The binder covers a mostly helical face of an ATLF-like domain-containing protein from Bacillota, where loops and helices present a mix of aromatic, polar and charged side chains. Every structure and binding outcome here is computed, and nothing has been measured.

Target sequence: MNRILKIHPPILYSLVDKGGKIKLITTNITGDPLYSHLKGKTPRGWEGTNLTWDDIPGIGGQTVLVRIGYSNSGKGHSSHNLELHETAHAIDSYVFDDISQSYEFIKIKEKEKKNLFGDNTYFDYNEEYFAEIFTMYYLNESTYKQLKENAPESFQFIKSLPNRI

Starting antibody Fv: VH: EVQLVESGPGLVKPSETLSLTCTVSRFYVTALDWTWIRQPPGKGLEWIGGIRNDGSTDYSSWAKSRVTISVDTSKNQFSLKLSSVTAADTAVYYCARLKRPRGQPPGYIYLWGQGTLVTVSS VL: DIQMTQSPSSLSASVGDRVTITCQSIKSVSIYGLGWYQQKPGKAPKLLIYEAKYLESGVPSRFSGSGSGTDFTLTISSLQPEDFATYYCAGTFGDTLIVTFGQGTKVEIK

Here is the predicted structure of the unmutated complex.
């Protein structure tokens, strides 16, 4: 929760104004009534695995769910921080109207994605690249610097978001 | 500001094919999900079909035999073709953007084009 | 095909009135695929309520949505002159792109 409070306040205000919530859970996300319809279903990008939404420790819908104890990388996800990443999905969709799918953003991603994530095809998904660079911007000094140095247009894009509200 | 613009002939002869295009701005046509809706004069809204970002389609039951929705990535357009038209196909035709909530089943119609009237007449 | 039925098909009301429009389906509709749309004459529809209950940006707070399963409601708490329009519900079903509209409800000035 403290990491989410580092997000630029106008962005957080807009998310809350659109009914955004963040819920910490102790079980899997499909055990929550809001997402029980995802039981047994494979998330986009996980085809060819035996994993389903039942195995995923967070989701960035309008109510963001984050499983307690799964914040750090390697805890059932590959993000630098689960709660920031899933909150960023909600911000993308509800505050900025799927801005991760815009020309402007996709051109930046195509130019800079490899600099940050190499050949990791999960970040070929526009919204996943958005959520992860958003996470890097707000998480800590080390990730902020990595973003700024290795993906300067991505950095400037995230920095500009408060001006786009 | 404007994302969707319908274009095509306003008059189509019976038995011919109605052909409309929707030009998408600010978003690659392959990035999102799109749909076509129509409204006969004085009547309600009628869903025709849609196309996903991966190119797969769904059609209403009445449309399956006569309708094709497709994408032209080079022009950043998606299109509607309705074959063998009759006077009953006279309507305002809307292209629209679908929004799929993350982790959820199919979404809702988020943004509508302005609509274009197509009249089927001799 | 799945059908959505709106009630009433038309109504007359005065400015300040509370207006309630219902939408019913024979099959369960996911709240995440349930939208309410407003259409004024000669204009394209616009989204008012998404995911059954959330206001789209710029929509006045006098609009609200509720319901789940097969029964959904749009409420206008105090009708304003700009609210005289036709209202549609639309639902989606399963993992398809298929959208089903209600037949519409025309709200007219009394």
């Amino acid at each position: 929760m403290n990491r989410i409070l580092k997000i630029h306040p106008p962005i957080l205000y807009s998310l809350v104004d659109k009914g955004g919530k963040i819920k910490l859970i102790t079980t899997n996300i499909t055990g929550d009534p809001l997402y029980s319809h995802l039981k047994g279903k494979t998330p986009r990008g996980w085809e060819g695995t035996n994993l389903t939404w039942d195995d995923i420790p967070g989701i960035g819908g309008q109510t963001v769910l984050v499983r307690i104890g799964y914040s750090n990388s390697g805890k059932g996800h590959s993000s630098h921080n689960l709660e920031l990443h899933e909150t960023a999905h909600a911000i993308d969709s509800y505050v900025f109207d799927d801005i991760s799918q815009s020309y402007e953003f996709i051109k930046i991603k195509e130019k800079e994605k490899k600099n940050l994530f190499g050949d990791n095809t999960y970040f070929d998904y526009n919204e996943e690249y958005f959520a992860e660079i958003f996470t890097m911007y707000y998480l800590n000094e080390s990730t902020y610097k990595q973003l700024k140095e290795n993906a300067p247009e991505s950095f400037q894009f995230i920095k500009s978001l408060p001006n786009r509200i | 500001e404007v994302q969707l613009v319908e274009s095509g002939p306003g008059l189509v002869k019976p038995s011919e094919t109605l052909s409309l295009t929707c030009t998408v701005s600010r978003f690659y046509v392959t990035a999102l999900d799109w749909t076509w809706i129509r409204q006969p004069p004085g009547k309600g809204l009628e869903w025709i079909g849609g196309i996903r970002n991966d190119g797969s389609t769904d059609y209403s039951s009445w449309a399956k035999s006569r309708v094709t929705i497709s994408v032209d990535t080079s022009k950043n357009q998606f299109s509607l073709k309705l074959s063998s038209v009759t006077a009953a196909d006279t309507a305002v035709y809307y292209c629209a953007r679908l929004k799929r909530p993350r982790g959820q089943p199919p979404g809702y119609i988020y943004l509508w084009g302005q609509g274009t009237l197509v009249t089927v007449s001799s | 095909d799945i059908q959505m039925t709106q009630s009433p098909s038309s109504l007359s009301a005065s400015v300040g009135d509370r207006v309630t429009i219902t939408c019913q389906s024979i099959k369960s509709v996911s709240i995440y695929g349930l939208g309410w749309y407003q259409q004024k004459p000669g204009k394209a529809p616009k989204l008012l309520i998404y995911e059954a209950k959330y206001l789209e940006s710029g929509v006045p707070s006098r609009f609200s949505g509720s319901g789940s399963g097969t029964d959904f409601t749009l409420t206008i708490s105090s009708l304003q002159p700009e609210d005289f329009a036709t209202y549609y519900c639309a639902g989606t079903f399963g993992d398809t792109l298929i959208v089903t509209f209600g037949q519409g409800t025309k709200v007219e000035i009394k």

H: and L: mark the binder's heavy and light chains, and unprefixed residues belong to the target. Numbering runs sequentially along each chain.

## Variant 1

This variant puts histidine in place of H:Arg102, isoleucine in place of L:Tyr50 and phenylalanine in place of L:Glu51. The arginine bonds to His89 and Glu128, while both light-chain residues contact Tyr94. The combination is predicted to reduce affinity. No reliable pose emerges, so contacts cannot explain why, and the starting design remains the running best.

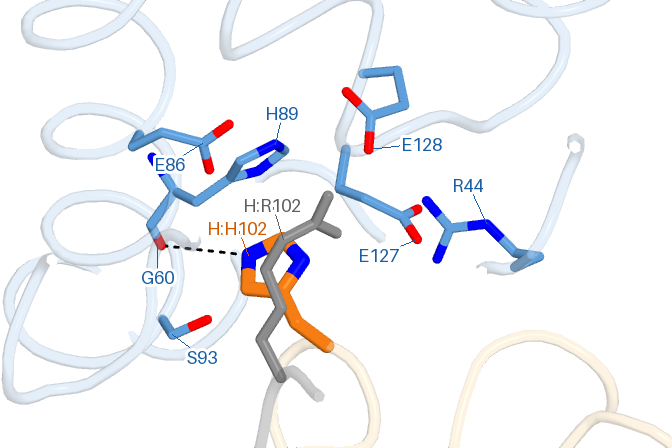
Histidine in place of H:Arg102 near His89 and Glu128, with the old side chain gray, the new one orange and target residues blue. Each close-up shows one of several predicted models, with close polar atoms joined by dashes; only those that persist from model to model count as bonds in the text.

## Variant 2

Proline goes in place of H:Tyr28, which rests on Tyr103 and Ile106, and arginine in place of H:Gly103, whose backbone hydrogen-bonds to His37. Predicted affinity rises above the running best, and both mutations carry forward. Proline keeps the same partners. Arginine reaches Trp53 and forms a salt bridge with Glu128, so filling space that glycine leaves empty may outweigh repulsion from nearby Arg44.

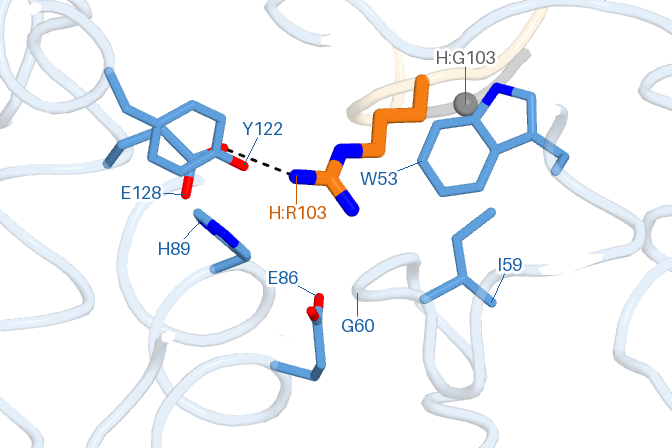
Arginine in place of H:Gly103, with Trp53 and Glu128.

## Variant 3

Next come threonine in place of H:Leu32, tyrosine in place of H:Arg97 and leucine in place of H:Arg103. The old residues respectively touch Gln101, pair with Asp98 and contact Trp53 and Glu128. Predicted affinity goes down. Leucine covers Trp53 and Ile59, but threonine finds no lasting partner and tyrosine only hydrogen-bonds to Asp98. H:Lys99 also loses its salt bridge there, suggesting that poorer charge pairing contributes.

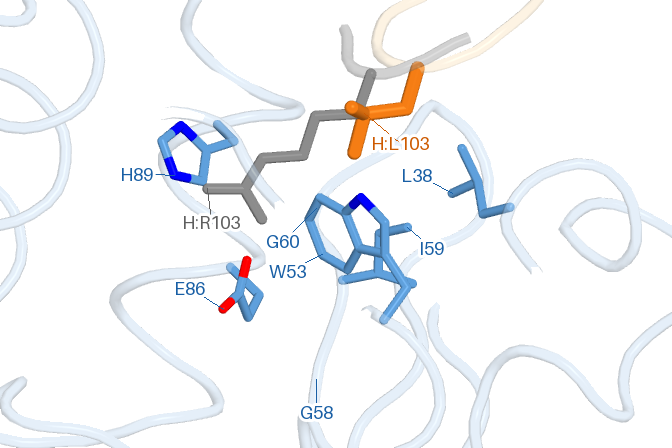
Leucine in place of H:Arg103, with Trp53 and Ile59.

## Variant 4

This one has tyrosine in place of H:Arg102, arginine in place of H:Tyr110 and phenylalanine in place of L:Tyr50. The outgoing residues bond, in order, to His89 and Glu128, to Asp97, and to the Lys18 backbone. The result is a predicted improvement, and all three mutations carry forward.

H:Tyr102 hydrogen-bonds to His89 and Glu128, H:Arg110 forms a salt bridge with Asp97, and L:Phe50 lies against Lys18 and Tyr94. Matching an acidic patch with positive charge plausibly helps, though the individual contributions cannot be separated.

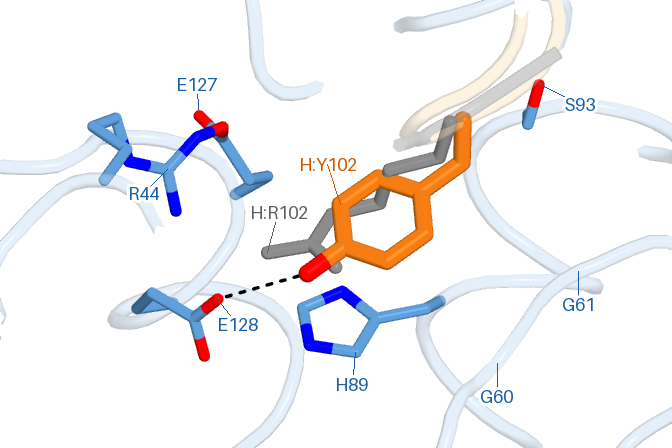
Tyrosine in place of H:Arg102, with Gly60, His89 and Glu128.

## Variant 5

Tyrosine goes in place of H:Pro28, arginine in place of H:Tyr102 and phenylalanine in place of L:Tyr32. Beforehand, the proline contacts Tyr103 and Ile106, H:Tyr102 contacts Gly60, His89 and Glu128, and L:Tyr32 grazes Leu34. Modelled binding falls sharply.

H:Tyr28 keeps proline's partners, arginine pairs with Glu86 and Glu128 close to Arg44, and phenylalanine meets Leu34, Tyr35 and His37. Light-chain contacts with Lys18 and Gln62 are lost, but the contacts do not clearly explain so large a drop.

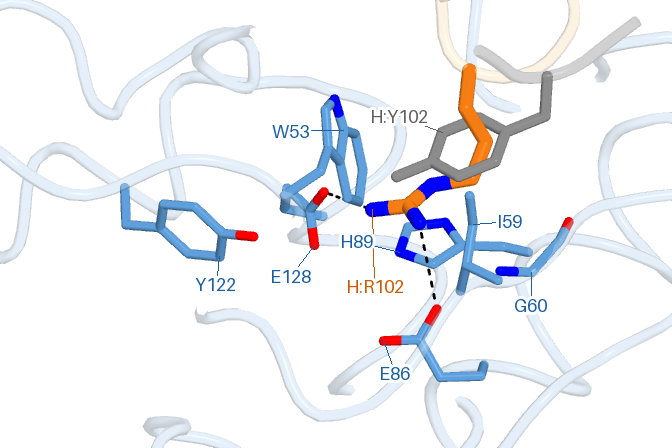
Arginine in place of H:Tyr102, with Glu86, His89 and Glu128.

## Variant 6

Here we have glycine in place of H:Leu32, threonine in place of H:Arg103 and serine in place of L:Phe50. The leucine brushes Asp98, the arginine contacts Trp53 and Glu128, and the ring lies on Lys18 and Tyr94. Expected affinity decreases greatly. Threonine reaches Trp53 and Ile59, but glycine and serine hold no steady contact. Neighboring hydrogen bonds to Lys18 and Gln62 also vanish, so the ring may help seat the light chain.

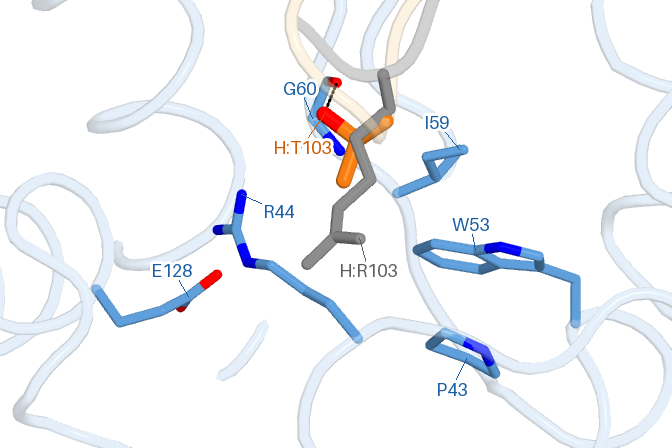
Threonine in place of H:Arg103, with Trp53 and Ile59.

## Variant 7

The mutations are serine in place of H:Phe27, leucine in place of L:Glu51 and lysine in place of L:Asp95. The phenylalanine covers Asp98, Gln101 and Ser102, the glutamate hydrogen-bonds to Gln62 and Tyr94, and the aspartate skims Lys41. Together they are predicted to be strongly affinity-reducing. Serine bonds to the Gln101 backbone, leucine merely rests on Gln62, and lysine stays marginal. Losing both ring packing and glutamate's hydrogen bonds is a plausible cause.

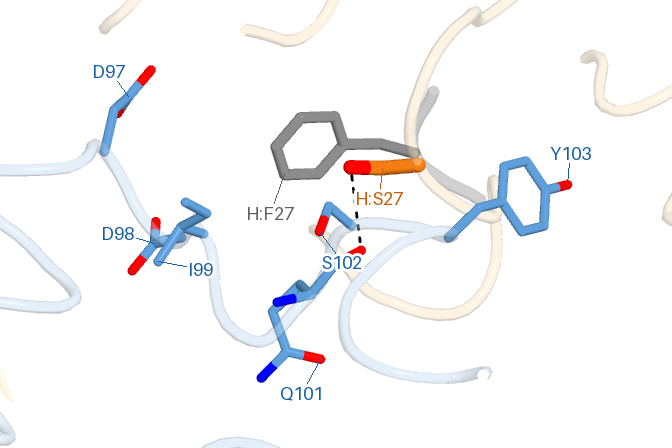
Serine in place of H:Phe27, with Asp98, Gln101 and Ser102.

## Variant 8

Serine in place of H:Phe27 now comes with valine in place of L:Ile31. The ring covers Asp98, Gln101 and Ser102, while the isoleucine only grazes Leu34. Computed affinity sinks below the running best. Serine again bonds to the Gln101 backbone, and valine has no consistent partner. Since isoleucine contacts so little, the missing ring is the likelier culprit.

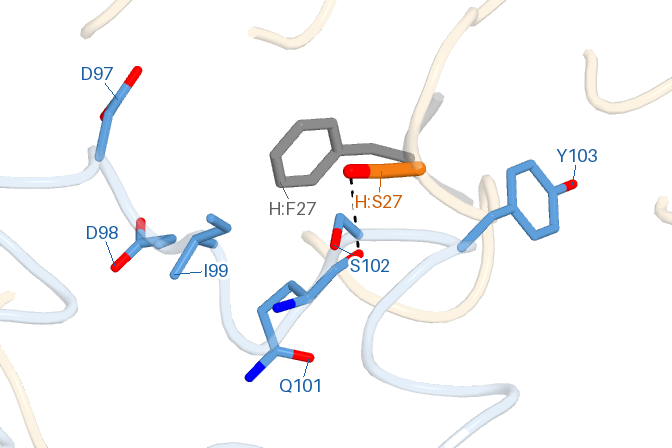
Serine in place of H:Phe27, with Gln101, Ser102 and Tyr103.

## Variant 9

This variant has phenylalanine in place of H:Leu32, lysine in place of H:Arg110 and threonine in place of L:Ser57. These positions respectively brush Asp98, pair with Asp97 and hydrogen-bond to Lys18. Predicted affinity stays about the same, and the running best stands. Lysine and threonine preserve the old interactions, as their similar chemistry would suggest. Phenylalanine adds packing on Asp98 and Gln101, perhaps offset by H:Tyr102 losing its hydrogen bonds.

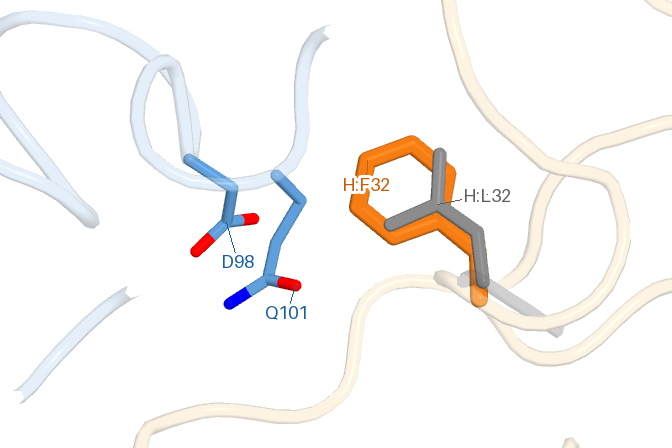
Phenylalanine in place of H:Leu32, with Asp98 and Gln101.

## Variant 10

Arginine goes in place of H:Tyr102, which bonds to His89 and Glu128, and isoleucine in place of L:Glu51, which bonds to Gln62 and Tyr94. The prediction is essentially no change, so neither is kept. Arginine retains His89 and bonds to the Gly60 backbone, while isoleucine hardly reaches Gln62. New heavy-chain bonds to Leu34 and His37 may compensate. Neither old residue appears indispensable.

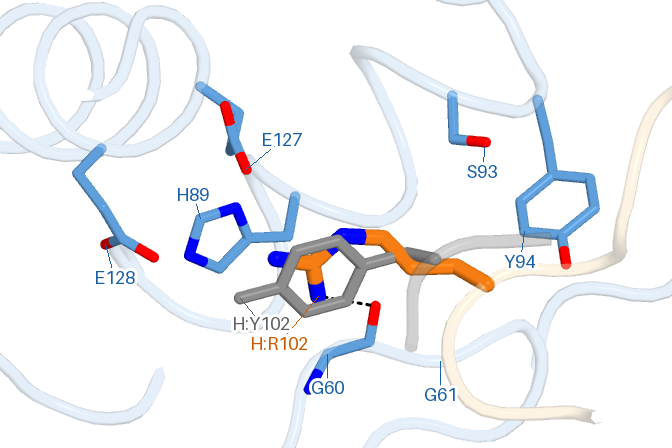
Arginine in place of H:Tyr102, with Gly60, His89 and Tyr94.

## Variant 11

Next are leucine in place of H:Phe27, tryptophan in place of H:Pro28 and threonine in place of H:Tyr102. The first two positions cover Asp98, Gln101, Ser102, Tyr103 and Ile106, and the third engages His89 and Glu128. Modelled binding goes down steeply. Leucine and tryptophan retain most of those partners, but threonine sits on Tyr35 and Ile59, the pose shifts, and H:Arg103 leaves Trp53. Threonine may be too short to anchor the loop at His89.

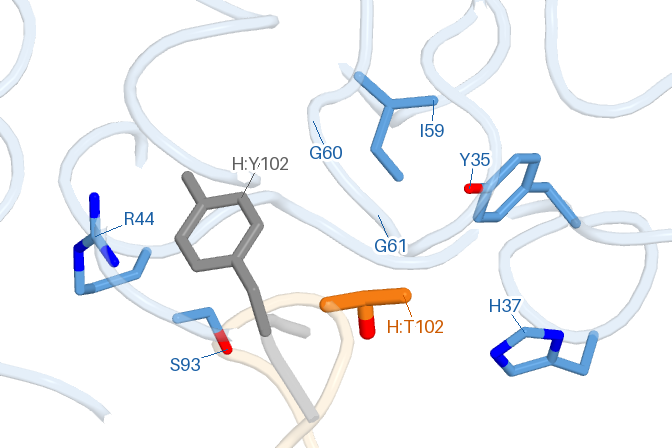
Threonine in place of H:Tyr102, with Tyr35 and Ile59.

## Variant 12

Valine goes in place of H:Phe27, which lies over Asp98, Gln101 and Ser102, and tryptophan in place of H:Pro101, which rests on Tyr94. Expected affinity decreases. Tryptophan spreads across Leu15, Gly61, Gln62, Ala90 and Tyr94, while valine scarcely reaches the target. The added packing seemingly cannot make up for the lost phenylalanine, though removing proline could also loosen the loop.

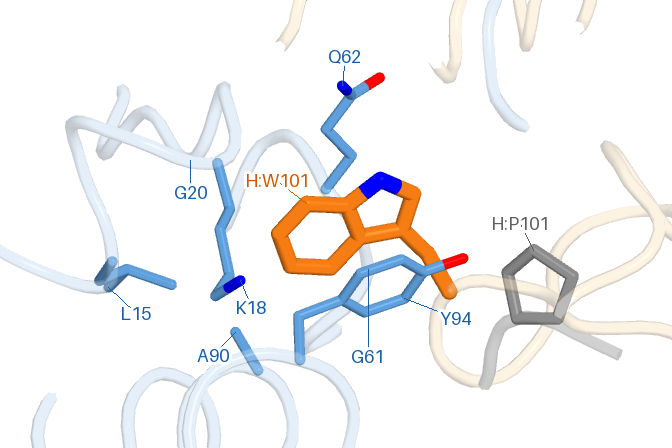
Tryptophan in place of H:Pro101, with Leu15, Gln62, Ala90 and Tyr94.

## Variant 13

This variant restores starting residues: tyrosine in place of H:Pro28, arginine in place of H:Tyr102 and glycine in place of H:Arg103. The outgoing residues contact Tyr103 and Ile106, His89 and Glu128, and Trp53 and Glu128, respectively. The combination is predicted to reduce affinity heavily. Tyrosine keeps proline's partners and arginine bonds to Glu86, His89 and Glu128, but glycine only brushes Leu38. Leaving Trp53 uncovered probably contributes.

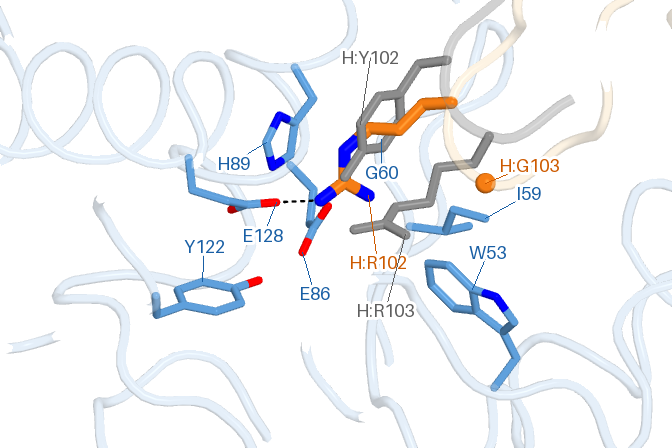
Arginine in place of H:Tyr102 and glycine in place of H:Arg103, with Trp53, His89 and Glu128.

## Variant 14

Leucine goes in place of H:Arg103, which contacts Trp53 and Glu128, and tyrosine in place of L:Phe50, which lies on Lys18 and Tyr94. Computed affinity stays roughly level, leaving the running best unchanged. Leucine packs against Trp53 and Ile59, and tyrosine bonds to the Lys18 backbone. Nonpolar contact apparently can stand in for the salt bridge at H:103, which points to the other mutations as the trouble in variant 3.

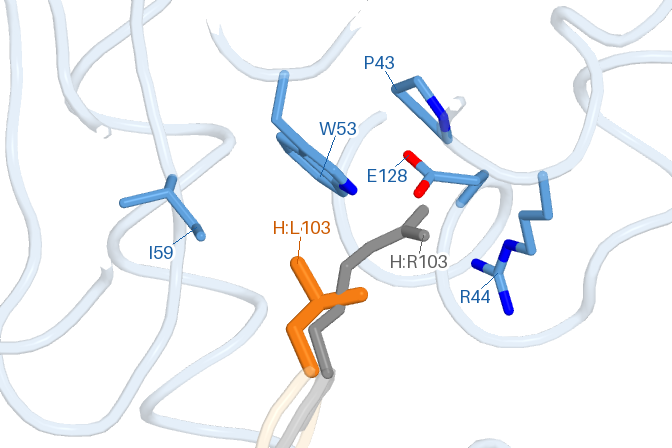
Leucine in place of H:Arg103, with Arg44, Trp53 and Ile59.

## Variant 15

Here we have arginine in place of H:Phe27, arginine in place of H:Lys99 and lysine in place of L:Glu51. The ring covers Asp98, Gln101 and Ser102, the lysine bonds to Ser93, Asp97 and Asp98, and the glutamate bonds to Gln62 and Tyr94. Predicted affinity goes far down. With no trustworthy pose, contacts offer no explanation, but adding positive charge evidently is not sufficient.

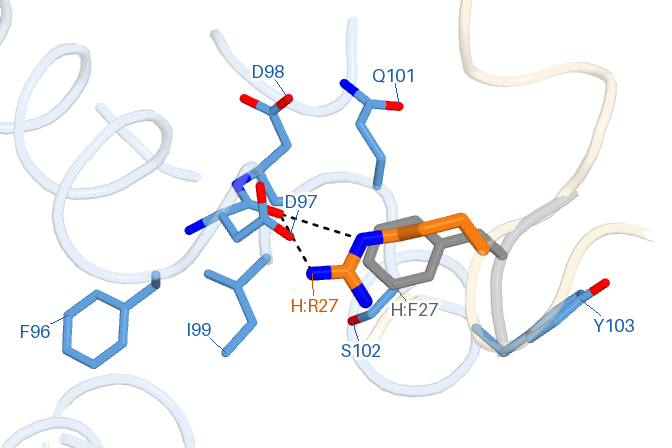
Arginine in place of H:Phe27, with Asp98, Gln101 and Ser102.

## Variant 16

The mutations are tyrosine in place of H:Pro28, leucine in place of H:Ala31 and phenylalanine in place of H:Arg103. The proline rests on Tyr103 and Ile106, the alanine grazes Gln101, and the arginine contacts Trp53 and Glu128 near Arg44. The result is a predicted improvement, and all three are kept.

Tyrosine retains proline's partners, and leucine packs on Gln101. Phenylalanine nestles among Trp53, Ile59, Gly60 and His89, its backbone bonding to His37, while H:Tyr102 gains a hydrogen bond to Asp92. Fuller nonpolar packing without repulsion from Arg44 is a likely reason, though no mutation is tested alone.

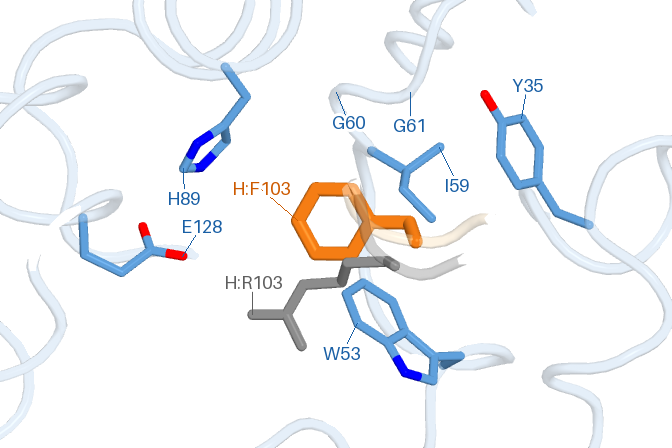
Phenylalanine in place of H:Arg103, with Trp53, Ile59, Gly60 and His89.

## What this target wants

Variant 16 is the best design overall, with a confidently modelled interface and predicted binding far above the start. It differs from the start at H:Leu31, H:Tyr102, H:Phe103, H:Arg110 and L:Phe50.

Final sequence: VH: EVQLVESGPGLVKPSETLSLTCTVSRFYVTLLDWTWIRQPPGKGLEWIGGIRNDGSTDYSSWAKSRVTISVDTSKNQFSLKLSSVTAADTAVYYCARLKRPYFQPPGYIRLWGQGTLVTVSS VL: DIQMTQSPSSLSASVGDRVTITCQSIKSVSIYGLGWYQQKPGKAPKLLIFEAKYLESGVPSRFSGSGSGTDFTLTISSLQPEDFATYYCAGTFGDTLIVTFGQGTKVEIK

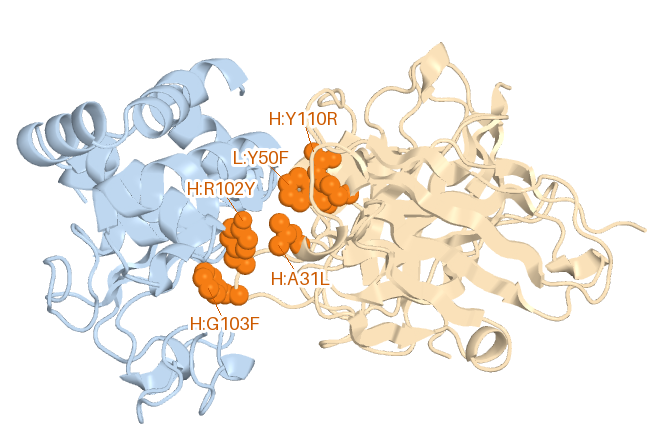
The final complex, with the target pale blue, the binder pale orange and side chains that differ from the start as orange spheres.

The predictions favor a large nonpolar side chain at H:103 against Trp53 and Ile59, with phenylalanine in the best design. Beside it, H:102 suits a long hydrogen-bonding residue near His89: tyrosine, or in some combinations arginine. Positive charges at H:97, H:99 and H:110 complement Asp97 and Asp98.

They also favor phenylalanine at H:27 over Gln101 and Ser102, supported by leucine at H:31 and tyrosine or proline at H:28. On the light chain, an aromatic ring at L:50 suits the surface around Lys18 and Tyr94, and glutamate at L:51 supplies hydrogen bonds, although one combination tolerates isoleucine.

Avoid giving up the rings at H:27 and L:50, shortening H:102 or leaving H:103 as glycine. These lessons all come from combined mutations, so they are firmest where the pattern repeats, as at H:27, where every replacement accompanies weaker predicted binding.